The target is a dipeptide epimerase from Bacillota.

Target sequence: MIKKVEVFAARLQLKEPFVISYVHLDDMPTILTRIETDKGVVGWGEAVPDQNVTGETWESTYHVIKHVLAPLLINEDPFAVERIHKKFNEKIDGVPSAKAALDIALYDLMGKITGQPVYQLIGGKAHKELQVPRVISIKSPEEMAKDASEFVASGFRNIKIKVGTNAELDIARIRAVREAIGDEVQLRVDANQGWNRMETLKVIRETIACHVDWYEQPVKAHDLRALKEIRALSPCSIMVDEGVHNIYDLVDVIEMRAADMLNIKLMKSGGIYPALALASLAEAAEMPCQVGSMVESAIATMAGAHLAISKSIIHTNEMVGPLMFVKDVANVTYDKDILQLSHKAGLGIEVDEQYVKEITCFSCEIK

Starting minibinder: MNYYEKKALRQLLREYAEKPYDDASINDAVRRLARRTGIPDSPANRGRFEEFYRMFAYWNPEYRYDYRRRRYYRRYGHYY

Structure prediction before any mutation:
Amino acid sequence: MIKKVEVFAARLQLKEPFVISYVHLDDMPTILTRIETDKGVVGWGEAVPDQNVTGETWESTYHVIKHVLAPLLINEDPFAVERIHKKFNEKIDGVPSAKAALDIALYDLMGKITGQPVYQLIGGKAHKELQVPRVISIKSPEEMAKDASEFVASGFRNIKIKVGTNAELDIARIRAVREAIGDEVQLRVDANQGWNRMETLKVIRETIACHVDWYEQPVKAHDLRALKEIRALSPCSIMVDEGVHNIYDLVDVIEMRAADMLNIKLMKSGGIYPALALASLAEAAEMPCQVGSMVESAIATMAGAHLAISKSIIHTNEMVGPLMFVKDVANVTYDKDILQLSHKAGLGIEVDEQYVKEITCFSCEIK
Amino acid sequence: MNYYEKKALRQLLREYAEKPYDDASINDAVRRLARRTGIPDSPANRGRFEEFYRMFAYWNPEYRYDYRRRRYYRRYGHYY
């Protein structure tokens, strides 16, 4: 039975700024959760809210967890994830990042109680390994090409670039990066809603010789009609991200045939448990998935990794947050571009609780 | 076209980059695309073959990247 919940509002320092079409970040605000049972077993979770995606802020997420969600867990069975999610959804609509922080901690708890890594609880390994990409912020074409070349030289076989500010400049960005990395490296492009329909089709036309593997969220999240038209016309796969948070959104996208691929994020789904439903529905629709992230610490990154390795329909991932921080709350090991997933129980990480204290701006305890 | 058909299309666009831009080459690519995606050449699939032709022809660019010279050139013209 769950005895207490601790919530930590913290900030992680980035090695360099993270820049996409709608935001510039110099650090990553995060909410960490620690759930303890009456037998002393501890599970860790994380929320990384994005106000431009789910409408959640760092401060609102902390208070929603503290006042609304965490009290519902006291004296609950950590294995009752279906009932717990129903309680959450009955009490407050939306707030998927806040719900994810507690869901992830429950899975870490369940793994530790059973002595199993989380992936064993959700299907076992469907893949031999996880190749991670490197993600390149919006910069000049020359700067982005230099960054991409350096990542490839260090052993990364998958490159994602952020675009979406100016279609003509974005064409130059895509061309410069492809030229710098050659034809054998996977290249994915993410506009983060930064284009309209006409701009998207122009960029795809002008970069067809660059052999981009997919274009992610080219248009506004709500503009499913434009996304459908782009998908139907494009020879390249179109991935939806901001346009799908939950299974209800995915039903709409499937019915409309609005995307070829889905980017699953735990911060959009409300955690691992709801993400399993998304993966099953996408598989039924023959829609390959990615497990992405909001640039997360080791905690949510490993939660995403356990999900990504466990489902055949999940073809790729963005489990890269630990590579982007000066220092993280736990160690995550990469062998060049392969994320190492241990056999240890739960998320398979040891959280540095002293460092959590050092980076915490404010915290609470719920009993 | 679904994800898997688009993947095969893009592979064929690369393979046919050195081929003439004419109906013979495009129809050859379309037949290969249909075989790779398990679509029989039958009257019932005529609409699928026509879709494949339109997609291949429309998206085959007017100029192409020449990876040996690391430059773009017009299909029948000068490097850029």

Every structure and outcome here is predicted, and none rests on a measurement.

Trial 1. Binder Arg10 hydrogen-bonds to the target backbone at Asp213 and Pro235, while binder Trp59 rests against target Ile204, Arg205, Leu233 and Pro235. True or false: p.Arg10Tyr + p.Trp59Met strengthens predicted binding?

Result: False; predicted binding is far weaker, and the starting design stays. The variant cannot be placed reliably on the target, possibly because it lacks the broad tryptophan ring.

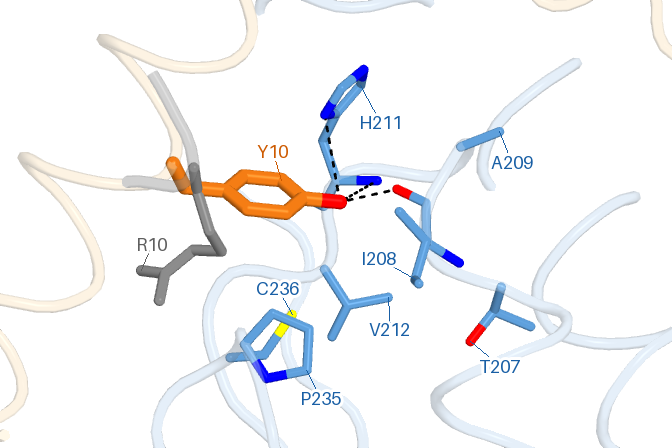
p.Arg10Tyr near target Ile208, His211 and Pro235, with the old side chain gray, the new one orange and target residues blue. Only one of the repeated predictions is pictured each time, with dashes for its possible hydrogen bonds; only those that persist from model to model count as bonds in the text.

Trial 2. Binder Leu9 and Met55 touch target Pro235, Met55 also meets target Leu233, and binder Glu62 has no stable contact. Is predicted binding better, worse or the same with p.Leu9Phe + p.Met55Phe + p.Glu62Tyr?

Result: Better, and all three substitutions are kept. The phenylalanines retain those partners, while Tyr62 finds no steady one. Aromatic rings may cover this nonpolar patch more fully.

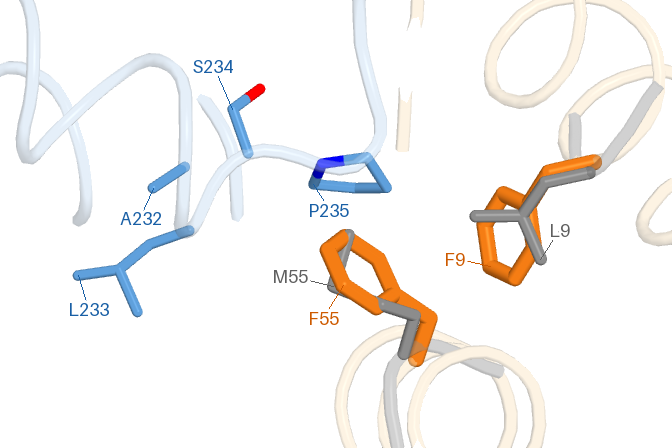
p.Met55Phe and p.Leu9Phe with target Leu233 and Pro235.

Trial 3. Neither binder Asp41, in a loop, nor Asn60, in helix 3, touches the target consistently. Predicted gain, loss or no change from p.Asp41Leu + p.Asn60Tyr?

Result: A large gain, and both carry forward. Neither new residue makes a lasting contact, so the cause is unclear. It may be indirect, as binder Trp59 now reaches target Ile208 and binder Tyr62 meets target Arg205.

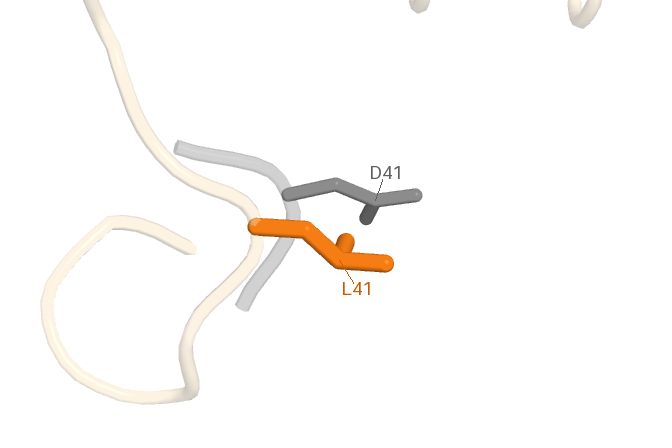
p.Asp41Leu, with no target residue near enough to draw.

Trial 4. Binder Arg10 lies against target Pro235 and Cys236, and binder Arg70 forms salt bridges with target Glu179 and Asp183. Does p.Arg10Glu + p.Arg70Ser damage predicted binding?

Result: It does, and the pair is dropped. Glu10 hydrogen-bonds to target His211 and Ser70 to target Glu179, but both salt bridges disappear. A short, neutral serine probably suits this acidic patch less well.

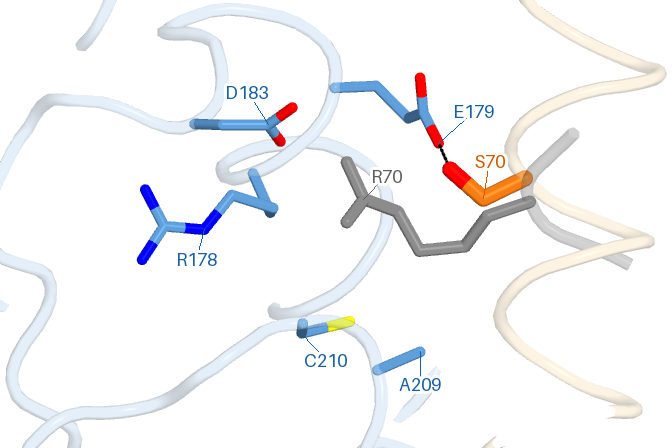
p.Arg70Ser with target Glu179, Asp183 and Ala209.

Trial 5. Binder Asn2 grazes target Asp260, and binder Arg10 hydrogen-bonds to the backbone of target Pro235. How should p.Asn2His + p.Arg10Leu rank against the best design so far in predicted binding?

Result: About level, and it is not adopted. His2 brushes target Arg257, while Leu10 nestles against target Ile208, Pro235 and Cys236. Nonpolar packing may offset the lost hydrogen bond, suggesting that position 10 needs no positive charge.

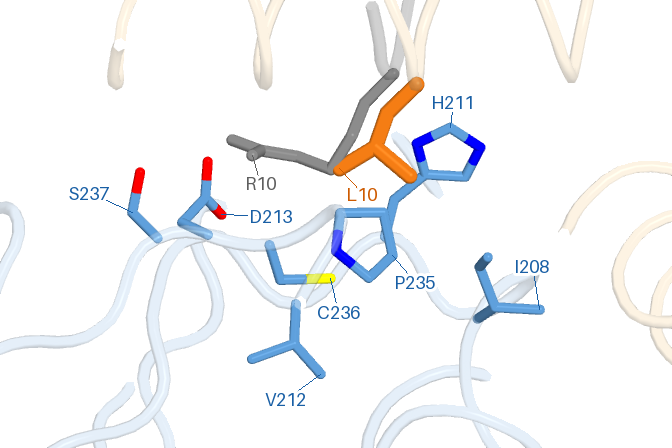
p.Arg10Leu with target Ile208, Pro235 and Cys236.

Trial 6. Binder Trp59 covers target Ile204, Arg205, Ile208 and Pro235. Binder Asp66 pairs with target Arg175, and binder Arg74 with target Glu179 and Asp183. True or false: p.Trp59Glu + p.Asp66Tyr + p.Arg74Asn strengthens modelled binding?

Result: False; modelled binding weakens, and the set is discarded. Glu59 keeps only target Ile208 and Pro235, Tyr66 meets target Arg175 and Glu206, and Asn74 hydrogen-bonds to target Glu179. Lost salt bridges or a charge on nonpolar surface could be responsible.

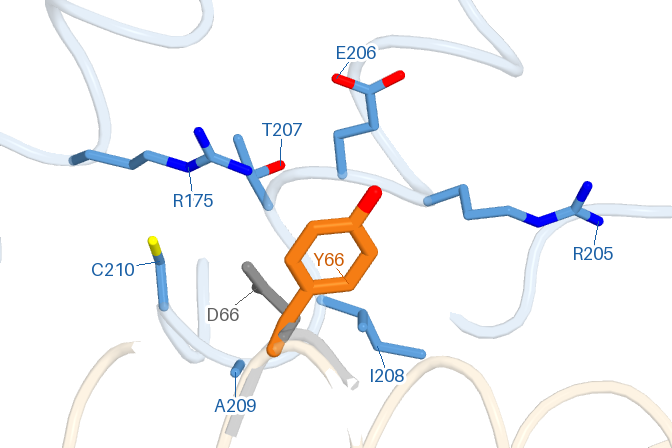
p.Asp66Tyr with target Arg175 and Glu206.

Trial 7. Binder Phe55 leans on target Leu233, whose backbone accepts a hydrogen bond from binder Trp59. Is predicted binding better, worse or the same with p.Phe55Asn + p.Trp59Asp?

Result: Far worse, so neither is kept. The binder shifts, and both residues engage target Arg205, Asn55 through a backbone hydrogen bond and Asp59 through a salt bridge. These polar links apparently cannot replace the packing of two rings.

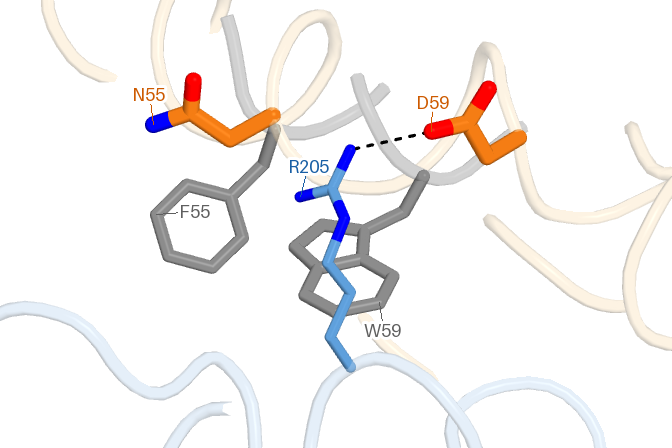
p.Trp59Asp and p.Phe55Asn near target Arg205, with the old binder laid onto the new pose.

Trial 8. Binder Tyr62 touches target Arg205, while binder Tyr63 sits against target Ile208 and Ala209 and hydrogen-bonds to His211. Predicted gain, loss or no change from p.Tyr62Phe + p.Tyr63His?

Result: Essentially no change, and the tyrosines stay. The new rings preserve the same contacts, hydrogen bond included, which likely explains the tolerance.

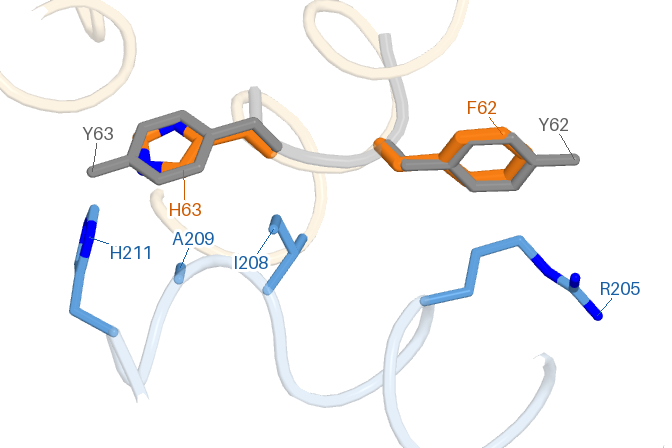
p.Tyr63His and p.Tyr62Phe with target Arg205, Ile208, Ala209 and His211.

Trial 9. Binder Lys6 pairs with target Asp260 and hydrogen-bonds to the target backbone at Arg231 and Ser234. Binder Arg70 bridges target Glu179 and Asp183. Does p.Lys6Glu + p.Arg70Met damage computed binding?

Result: It does, severely, and both are rejected. Glu6 hydrogen-bonds to target Ser237 but brings negative charge near Asp260. Met70 still touches target Ala209 and Cys210, without the salt bridges. Poorer charge matching at both sites is the likely cause.

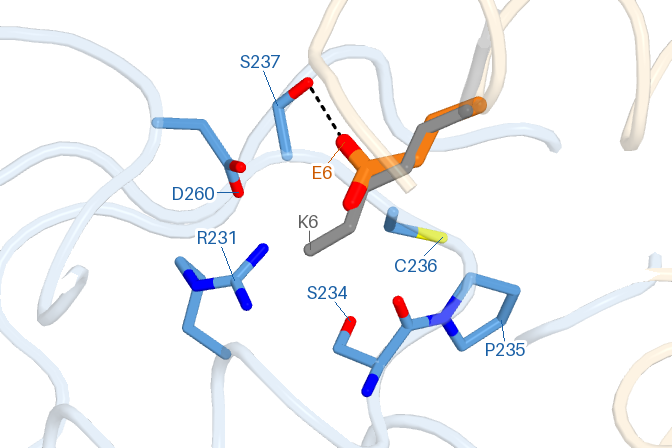
p.Lys6Glu with target Arg231, Ser237 and Asp260.

Trial 10. In helix 1, binder Tyr3 contacts target Ser237, Met261 and Pro288, and binder Phe9 contacts target Pro235. Where does p.Tyr3Pro + p.Phe9Asn rank in predicted binding?

Result: Far below the best design so far, which stands. Pro3 touches target Asp260 and Pro288, while Asn9 has no steady partner. Losing two aromatic surfaces probably hurts, and proline may also disturb the helix.

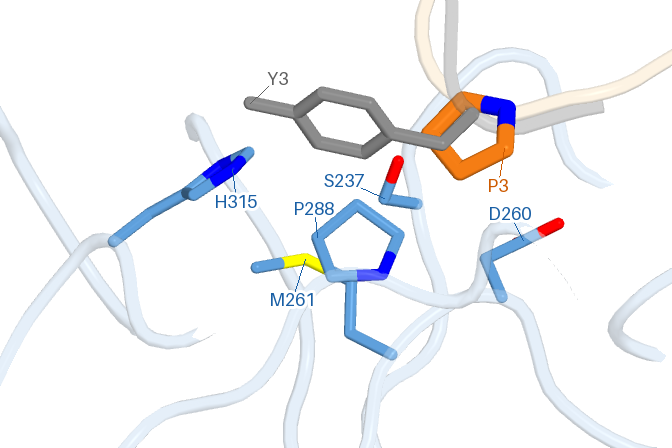
p.Tyr3Pro with target Ser237, Asp260, Met261 and Pro288.

Trial 11. Binder Pro61 lacks a stable target contact, while binder Asp66 pairs with target Arg175 and hydrogen-bonds to the target backbone at Ile208 and Ala209. True or false: p.Pro61Arg + p.Asp66Tyr strengthens predicted binding?

Result: True, and both are kept. Tyr66 spreads over target Arg205, Glu206 and Ile208. Arg61 gains no steady partner, though removing proline may stabilize helix 3. Tyr66 also appeared in the losing set of trial 6, and neither trial isolates its effect.

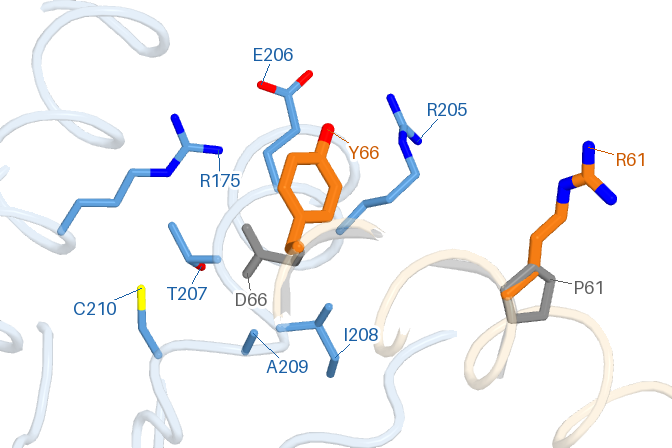
p.Asp66Tyr and p.Pro61Arg with target Arg175, Arg205, Glu206 and Ile208.

Trial 12. Binder Met1 makes a backbone hydrogen bond with target Arg231, and binder Tyr4 skims target Glu286, Pro288 and His315. Binder Trp59 spans target Ile204, Arg205, Ile208 and Pro235. Is modelled binding better, worse or the same with p.Met1Leu + p.Tyr4Asp + p.Trp59Phe?

Result: Worse, so none carries forward. Leu1 keeps the backbone bond, and Asp4 has no lasting contact. Phe59 loses both target isoleucines and the hydrogen bond to Leu233, a plausible source of the decline.

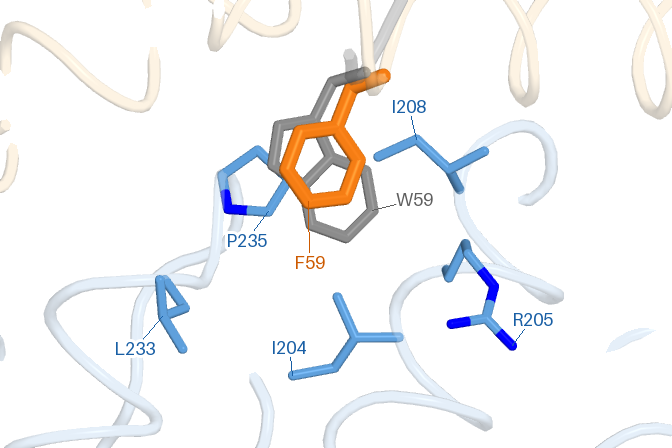
p.Trp59Phe with target Ile204, Ile208, Leu233 and Pro235.

Trial 13. Binder Phe55 rests on target Leu233 and Pro235, beside binder Trp59, which extends to target Ile204, Arg205 and Ile208. Predicted gain, loss or no change from p.Phe55Tyr + p.Trp59Tyr?

Result: Loss, and the pair is set aside. Both tyrosines hydrogen-bond to the target backbone at Leu233, and Tyr55 also at Ser234. However, Tyr55 gives up target Pro235, and Tyr59 loses target Ile204, Arg205 and Ile208. Hydrogen bonds seem unable to make up for the reduced packing.

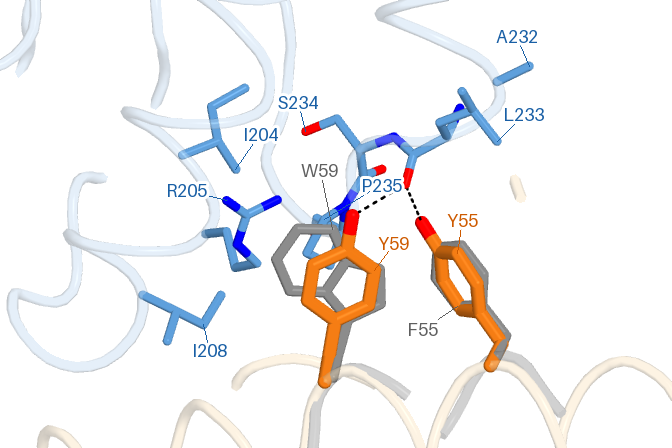
p.Trp59Tyr and p.Phe55Tyr with target Ile208, Leu233, Ser234 and Pro235.

The best design overall comes from trial 11 and is predicted to bind far better than the start. It carries p.Leu9Phe + p.Asp41Leu + p.Met55Phe + p.Asn60Tyr + p.Pro61Arg + p.Glu62Tyr + p.Asp66Tyr.

Final sequence: MNYYEKKAFRQLLREYAEKPYDDASINDAVRRLARRTGIPLSPANRGRFEEFYRFFAYWYRYYRYYYRRRRYYRRYGHYY

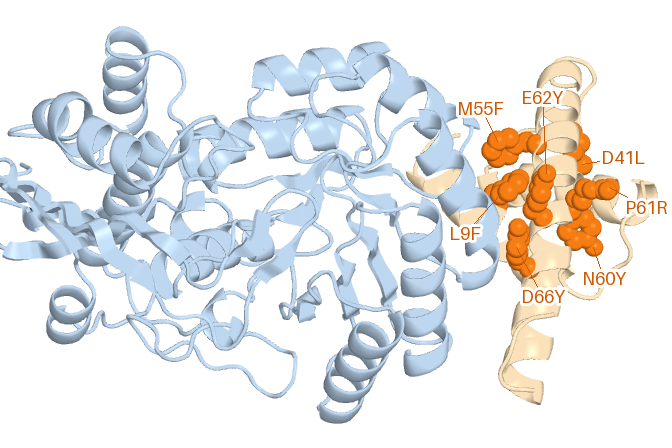
The final complex, with the target pale blue, the binder pale orange and side chains that differ from the start as orange spheres.

The predictions favor large rings over target Ile204, Ile208, Leu233 and Pro235, supplied by binder Phe9, Phe55 and especially Trp59. Every variant lacking that tryptophan fares worse, though each has other substitutions too. Rings at binder positions 3, 62, 63 and 66 extend the interface, and position 10 appears to accept arginine or leucine. Binder Leu41, Tyr60 and Arg61 accompany gains without steady contacts of their own.

The predictions also favor positive side chains facing the target's acids: binder Lys6 at Asp260, and binder Arg70 at Glu179 and Asp183. They argue against removing or reversing those charges, and against trading the rings at binder positions 3, 9, 55 and 59 for smaller or more polar side chains.